# Interface mutations in a minibinder against thioredoxin

Target, thioredoxin from Candidatus Fermentithermobacillaceae bacterium: MANWSEPTKPSGGRRFQAMGLAMILAFVGFWYLWEARLSRTENPGSQVVDVSPDALSEMLEQGKPIVLEFYTNGCPWCDAIEPELERLSQNYGKQIIVAKMNAEKYYVEAGKYRISGVPALVLIDADGSALAIASGYREFDEIVEILKNYEFIK

Starting design, a 72-residue minibinder: DYWYGPQERQFREKYPRLYRLIRRLLRLARRSRGGRLYAFFRLATLYGYYRARGDRPAAAQIEYYLRRYFLQ

In silico complex, binder last:
């Protein structure tokens, strides 16, 4: 029984307490779902560049390895990994390029890398060779460990 | 969905008891309107809990179930 200080409860207390609890839980549930819908806008400025295959080829001319995320629109895990990738770009942007590509829009390119799930991180060497694919959500520290193993960063 | 299988497997491996609860709630939601309301409420509460804990991939998985089975 939540000790809610708001309304005076009339007689018949067990039914009113149950109704009050149900209303609170419904409100909390609705609030969390509504916030979840809006969470996609929590990151209005992304440092992770959204690229086409042509733009990706142009980026390789910079001579840096690329961490390429494949994503789809409306993917909650892709939304969840975005802050991790932004942090990666902020901390290691001098050594690597962090970019993202829509796998539904560029499905031919996603197919060339054998992408079968999103988010997926493709580790592209400076010469354009795809060295590895890390499927699924990963935290910043895990991504850093993977990149150090491939000598993308120091 | 075809794109999200690896995430569901990762979630199932990390939280096997929670996964079984969620599957049970989804089955209950198919059986009756009351079961659907109860399942929706339980999943929304679980979503809030994992969001508050900062477990982004678990919250994302629960959000996927909510959108897939209860929202359009």
């Amino acid at each position: 029984m939540a000790n809610w200080s708001e309304p005076t409860k009339p007689s018949g207390g067990r039914r009113f307490q149950a109704m009050g609890l149900a209303m609170i839980l419904a409100f909390v549930g609705f609030w969390y779902l509504w916030e979840a819908r809006l969470s996609r806008t929590e990151n209005p400025g992304s440092q992770v560049v959204d690229v086409s295959p042509d733009a990706l080829s142009e980026m390789l001319e910079q001579g840096k390895p690329i961490v390429l995320e494949f994503y789809t629109n409306g993917c909650p895990w892709c939304d969840a990994i975005e802050p991790e990738l932004e942090r990666l770009s902020q901390n290691y942007g001098k050594q690597i390029i962090v970019a993202k590509m829509n796998a539904e829009k560029y499905y031919v390119e996603a197919g060339k890398y054998r992408i079968s799930g999103v988010p997926a991180l493709v580790l592209i060497d400076a010469d354009g060779s795809a060295l590895a694919i890390a499927s699924g959500y990963r935290e910043f520290d895990e991504i850093v460990e993977i990149l150090k193993n491939y000598e993308f960063i120091k | 969905d075809y794109w999200y299988g690896p995430q569901e497997r990762q979630f199932r491996e990390k939280y096997p008891r929670l996964y079984r609860l969620i599957r049970r709630l989804l089955r209950l939601a198919r059986r009756s309107r009351g079961g659907r309301l109860y399942a929706f409420f339980r999943l929304a509460t679980l979503y809030g809990y994992y969001r508050a804990r900062g477990d982004r991939p678990a919250a994302a998985q629960i959000e996927y179930y909510l959108r897939r089975y209860f929202l359009q």

The site spans the target's C75–P76–W77 segment, its loops at I115–P119 and G136–E139, and a largely nonpolar helical stretch from A22 to R40. The binder's N-terminal loop and helix 1 meet target W77 and the two loops, helix 4 lies across target P76 and W77, and helix 3 faces the nonpolar stretch.

All structures and binding outcomes here are computed, and none is measured. Each variant is made from, and compared with, the best design so far, called the working design.

## The end of helix 4

L71M replaces a binder leucine that only grazes target R37. With L71M in place, the binder is predicted to bind about as well as before. The methionine rests against target W31, the pose shifts, and binder W3 loses contact with target T72 and A103. These changes may offset each other, and the starting sequence remains the working design.

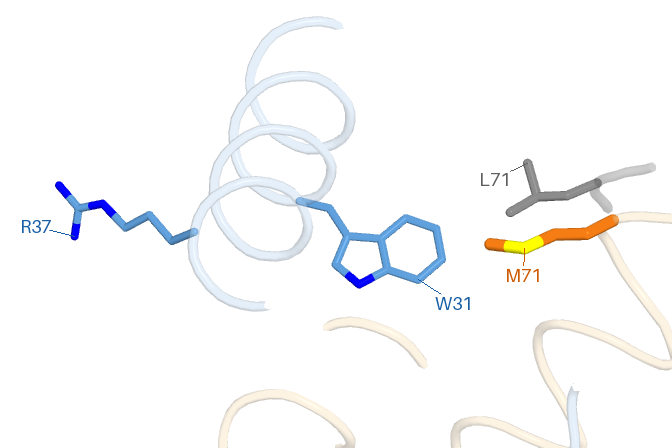
L71M near target W31 and R37, with the old side chain in gray, the new one in orange and target residues in blue. The close-ups each come from a single predicted structure, whose polar contacts are dashed; some don't hold up in repeat predictions, and the text doesn't count them.

## Helices 1 and 4 around target W77 and Y137

Q7N shortens a helix 1 side chain that lies against target W77 and G136 and hydrogen-bonds to the backbone of target V118. It leaves the design a far stronger predicted binder and is carried forward. Binder N7 keeps the W77 contact and the V118 bond and adds a bond to the backbone of target Y137, so the shorter amide seems better placed to bridge the two loops. Binder Q10 now bonds to that backbone too, and binder P6 and R56 reach target S135 and A80, respectively. These gains apparently outweigh losing the W3 contacts with target T72 and A103 and the bond from binder Y4 to T72.

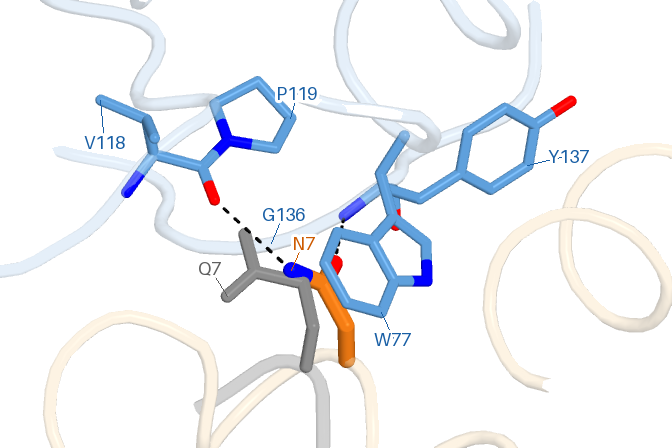
Q7N with target W77, V118, P119, G136 and Y137.

Q10R puts a positive charge in place of the helix 1 glutamine bonded to the backbone of target Y137. The variant is expected to lose much of its affinity and is set aside. Binder R10 trades that bond for a salt bridge with target E142, the pose shifts, and binder Q61 gains a hydrogen bond to target W77. In this background, the rearrangement may cost more than the new interactions return.

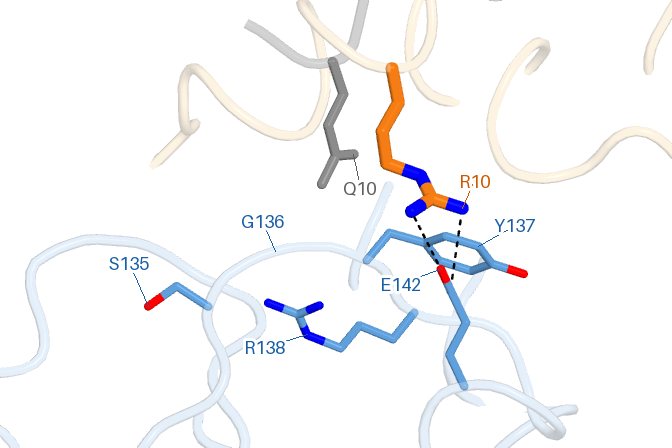
Q10R with target S135 through R138 and E142.

A60L enlarges a helix 4 alanine seated against target P76 and W77. With A60L in place, modelled binding is far worse. The leucine keeps both contacts and reaches target A80, but binder E63 loses contact with P76. The extra bulk probably keeps the helix from settling closely onto this surface.

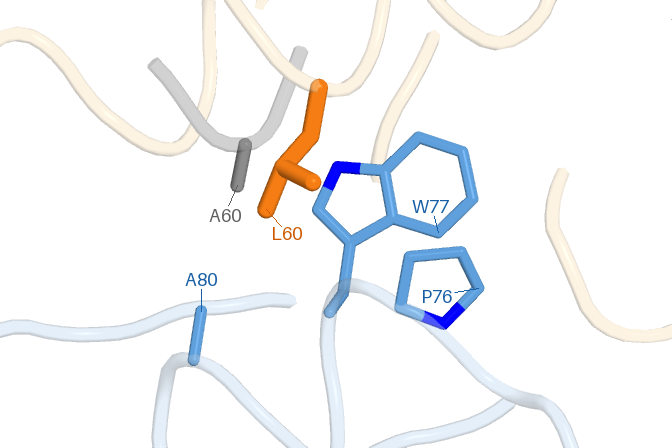
A60L with target P76, W77 and A80.

Q10E+E63K+R67Q changes charges on both helices. Binder Q10 bonds to target Y137, E63 touches target P76, and R67 sits near the like charge of target R40. The combination leaves a far weaker predicted binder. It cannot be placed reliably on the target, so there are no new contacts to interpret, and no single mutation can be blamed.

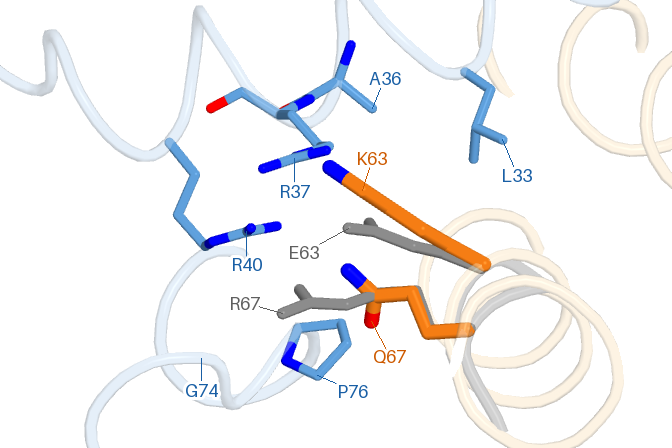
E63K and R67Q, with the variant laid onto the earlier design's pose, near target L33, R37, R40 and P76.

Q10K puts a lysine at the binder position bonded to the backbone of target Y137. The variant is predicted to suffer a large loss of affinity. Binder K10 keeps the bond and pairs with target E142, but it also approaches the positive target R138. The pose shifts, and binder Y4 loses contact with target V118. As with arginine, a long cation here may disturb how this working design sits.

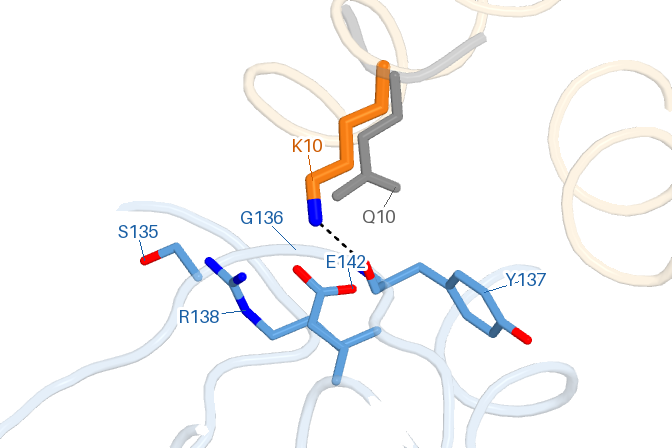
Q10K with target S135 through R138 and E142.

N7Q+G48P+P57A alters the binder asparagine bridging target V118 and Y137, a helix 3 glycine with no consistent target contact, and a helix 4 proline resting on Y137. With these in place, the design is expected to bind far worse. Binder P48 finds no lasting partner, and A57 still meets Y137. The pose shifts, binder positions 7 and 10 lose their bonds to Y137, and P6 leaves target S135. Reversing Q7N is a plausible cause, although a proline could also distort helix 3.

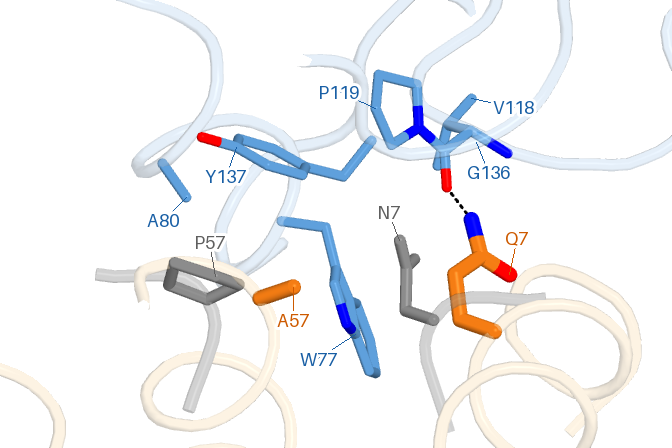
N7Q and P57A with target W77, A80, V118 and Y137.

N7G removes the binder side chain that touches target W77 and bonds to both target loops. This leaves a far weaker binder in the prediction, with no dependable bound arrangement. Glycine cannot supply the amide's hydrogen bonds and may also loosen helix 1.

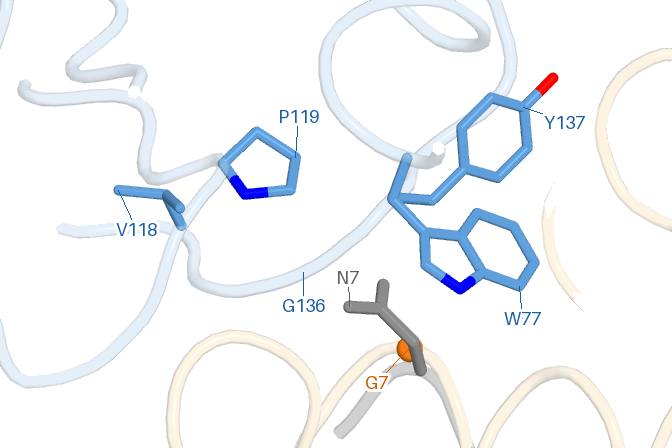
N7G with target W77, V118, P119, G136 and Y137.

Q10L swaps the binder amide bonded to target Y137 for a nonpolar side chain. The variant is expected to lose affinity, so the working design still carries only Q7N. The leucine merely brushes Y137, and its inability to make the side-chain hydrogen bond is the likely cost.

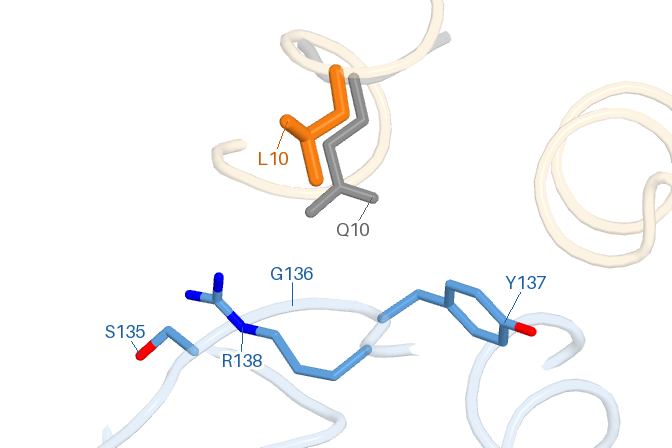
Q10L with target S135 through R138.

## Helix 4 near target R40

R67Q neutralizes the binder arginine that lies close to target R40. With R67Q in place, the design is predicted to bind better, and it becomes the working design. Binder Q67 has only glancing contact with R40. The pose shifts, and helix 3 gains contacts through F40, F41 and T45 with target F30, A26 and L25, respectively. Relieving the repulsion probably lets the binder settle against the nonpolar stretch.

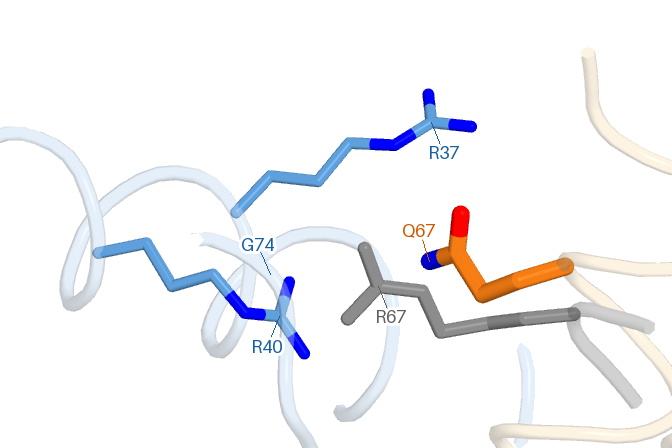
R67Q with target R37, R40 and G74.

## The N-terminal loop and target I115–V118

Y2F removes the hydroxyl from a binder loop tyrosine that skims target S116. The mutation leaves a far weaker predicted binder. Binder F2 lies more fully against S116, and L71 gains contact with target L33. These contacts do not explain the loss.

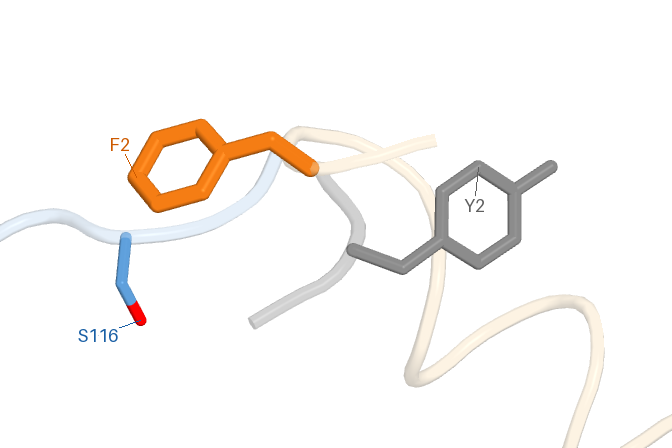
Y2F beside target S116.

Y2F+W3K+G48I combines that mutation with two others. Binder W3 covers target T72 and I115 through V118 and shares a backbone-to-backbone hydrogen bond with V118, while binder G48 now lightly touches target L25, V28 and G29. The variant is predicted to lose affinity by a large margin. Binder K3 retains only the backbone bond, and I48 meets target F27, V28 and W31. In the shifted pose, binder F40, T45 and Y47 lose target F30, L25 and G29, respectively. Displacement of helix 3 may contribute, but Y2F alone already gives a large predicted loss.

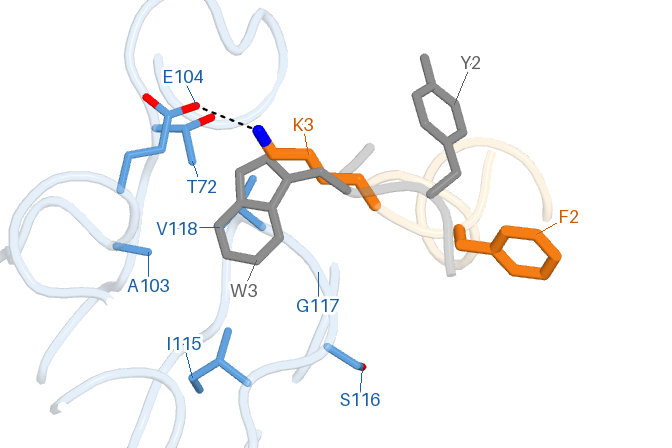
W3K and Y2F with target T72, A103, E104 and I115 through V118.

W3K+Q10R+P57G replaces the same tryptophan, along with the binder glutamine and proline that engage target Y137. With all three in place, modelled binding is about the same, and the working design is unchanged. Binder K3 gives up the ring's contacts but makes backbone bonds with target S116 and V118, while binder Y2 gains contact with target T72 and A103 and bonds to the A103 backbone. Binder R10 keeps the Y137 bond, lies along target R138 despite their like charges, and pairs with target E142. Binder G57 scarcely reaches the target. The new interactions may compensate for the missing tryptophan.

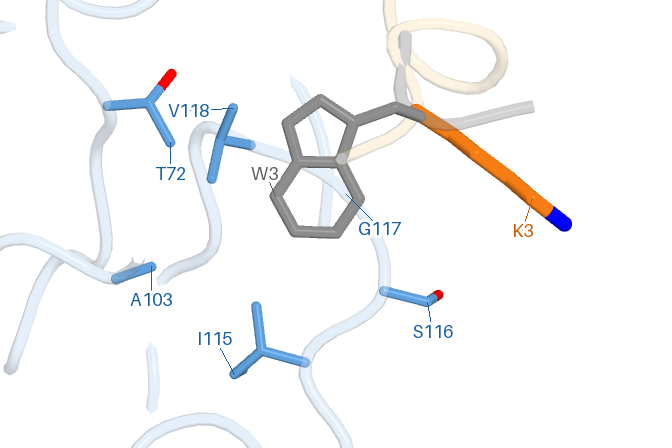
W3K with target T72, A103 and I115 through V118.

## The contact faces of helices 1, 3 and 4

Q10E+Q61R+L66I changes binder residues that meet target Y137, W77 and L33, respectively. It leaves a far weaker computed binder, for which no trustworthy placement emerges. The other variant containing Q10E behaves likewise, which casts suspicion on the glutamate, but neither isolates it.

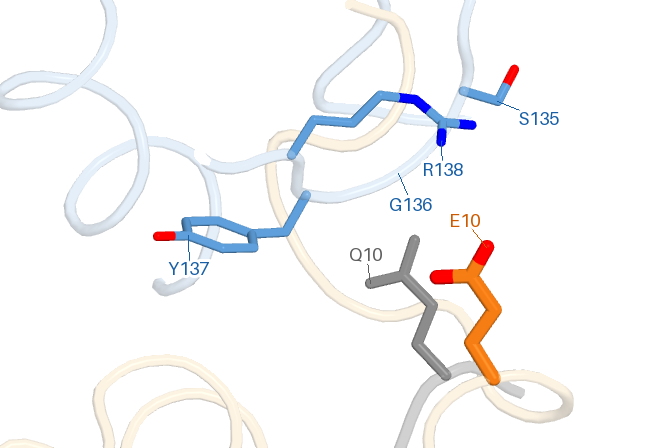
Q10E, with the variant laid onto the earlier design's pose, near target S135 through R138.

T45A+G48I+P57A trims the binder threonine against target L25, enlarges the glycine facing target L25, V28 and G29, and replaces the proline on target Y137. The variant is expected to lose a great deal of affinity. Binder A45 has no stable contact, while A57 stays on Y137. Binder I48 meets target G29, Y47 loses target G29 and Y32, and R51 also loses Y32. Both G48I variants shed helix 3 contacts, suggesting that bulk here pushes the helices apart, though other mutations accompany it each time.

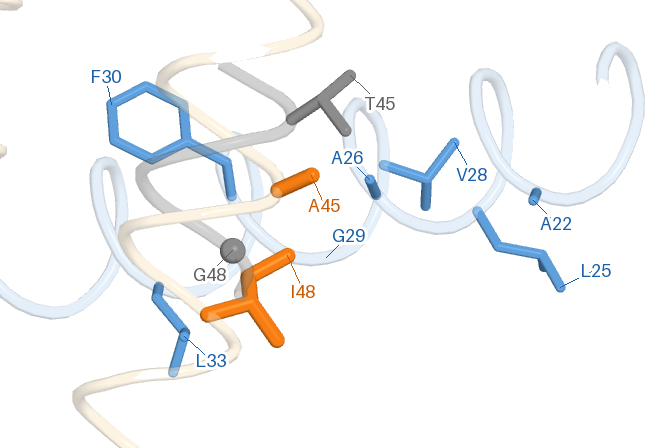
G48I and T45A with target L25, A26, V28, G29 and nearby residues.

## The target loops at G136–E139 and I115–P119

P6E+Q10R+P57G replaces the helix 1 proline touching target S135, the glutamine bonded to target Y137 and the helix 4 proline resting on Y137. With these in place, the binder is predicted to bind better, and all three enter the working design. Binder E6 contacts target S135 and G136. Binder R10 again bonds to Y137, lies along target R138 and forms a salt bridge with target E142, while G57 only skims target W77 and Y137. Binder K14 gains a salt bridge with target E139 and R56 meets target P83, although binder D55 also nears the negative E139.

The contrast with Q10R alone suggests that arginine depends on its surroundings. Glycine at position 57 may let the binder sit so that R10 reaches both Y137 and E142. However, R67Q and P6E are also present, so no mutation earns sole credit.

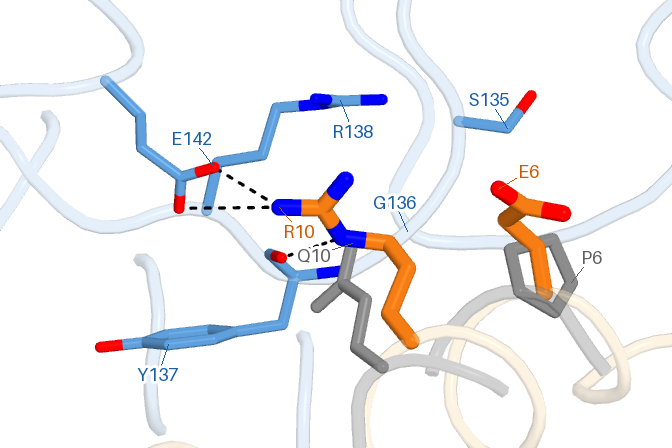
Q10R and P6E with target S135 through R138 and E142.

W3P replaces the binder tryptophan that covers target T72 and I115 through V118 and bonds through its backbone to V118. The variant is predicted to lose affinity and is not kept. Binder P3 touches only target S116, and although Y2 reaches V118, E6 loses target G136. Proline lacks both the large ring and a backbone NH, which probably explains why it loses a bond that lysine preserves.

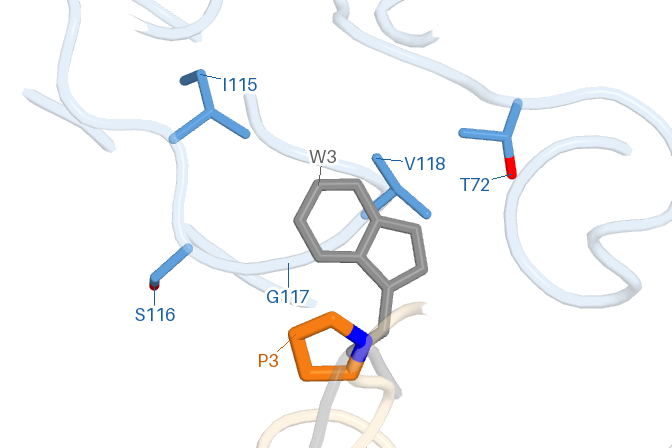
W3P with target T72 and I115 through V118.

## The interface as a whole

The best design carries P6E+Q7N+Q10R+P57G+R67Q: DYWYGENERRFREKYPRLYRLIRRLLRLARRSRGGRLYAFFRLATLYGYYRARGDRGAAAQIEYYLQRYFLQ

It is predicted to bind far better than the starting design, and its interface is modelled with confidence.

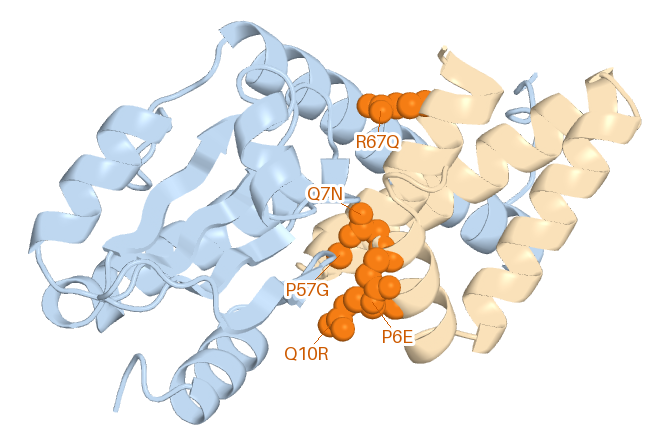
The whole final complex, with the target in pale blue, the binder in pale orange and side chains that differ from the start as orange spheres.

The predictions favor a binder that hydrogen-bonds to the backbone of target V118 and Y137 while surrounding target W77. Asparagine at binder position 7 has the clearest support, with glutamine and glycine both far poorer. Position 3 favors a residue that keeps the backbone bond to V118, and tryptophan adds broad contact there. Position 2 favors tyrosine over phenylalanine for reasons that remain unclear. Position 10 suits glutamine, or arginine in the company of E6, G57 and Q67, whereas lone changes to arginine, lysine or leucine lower predicted affinity in the Q7N background.

On helix 4, the predictions favor a small alanine at position 60 against target P76 and W77, and a neutral glutamine at 67 near target R40. Binder Y4, Q61, E63 and Y64 also line the P76–W77 patch, and R56 pairs with target E84. Binder F41, T45, Y47, R51 and L66 cover the nonpolar stretch, although none of these supporting positions is tested alone. The changes to avoid are those that give up the backbone bonds, add bulk at position 60 or possibly 48, or set a positive charge against target R40.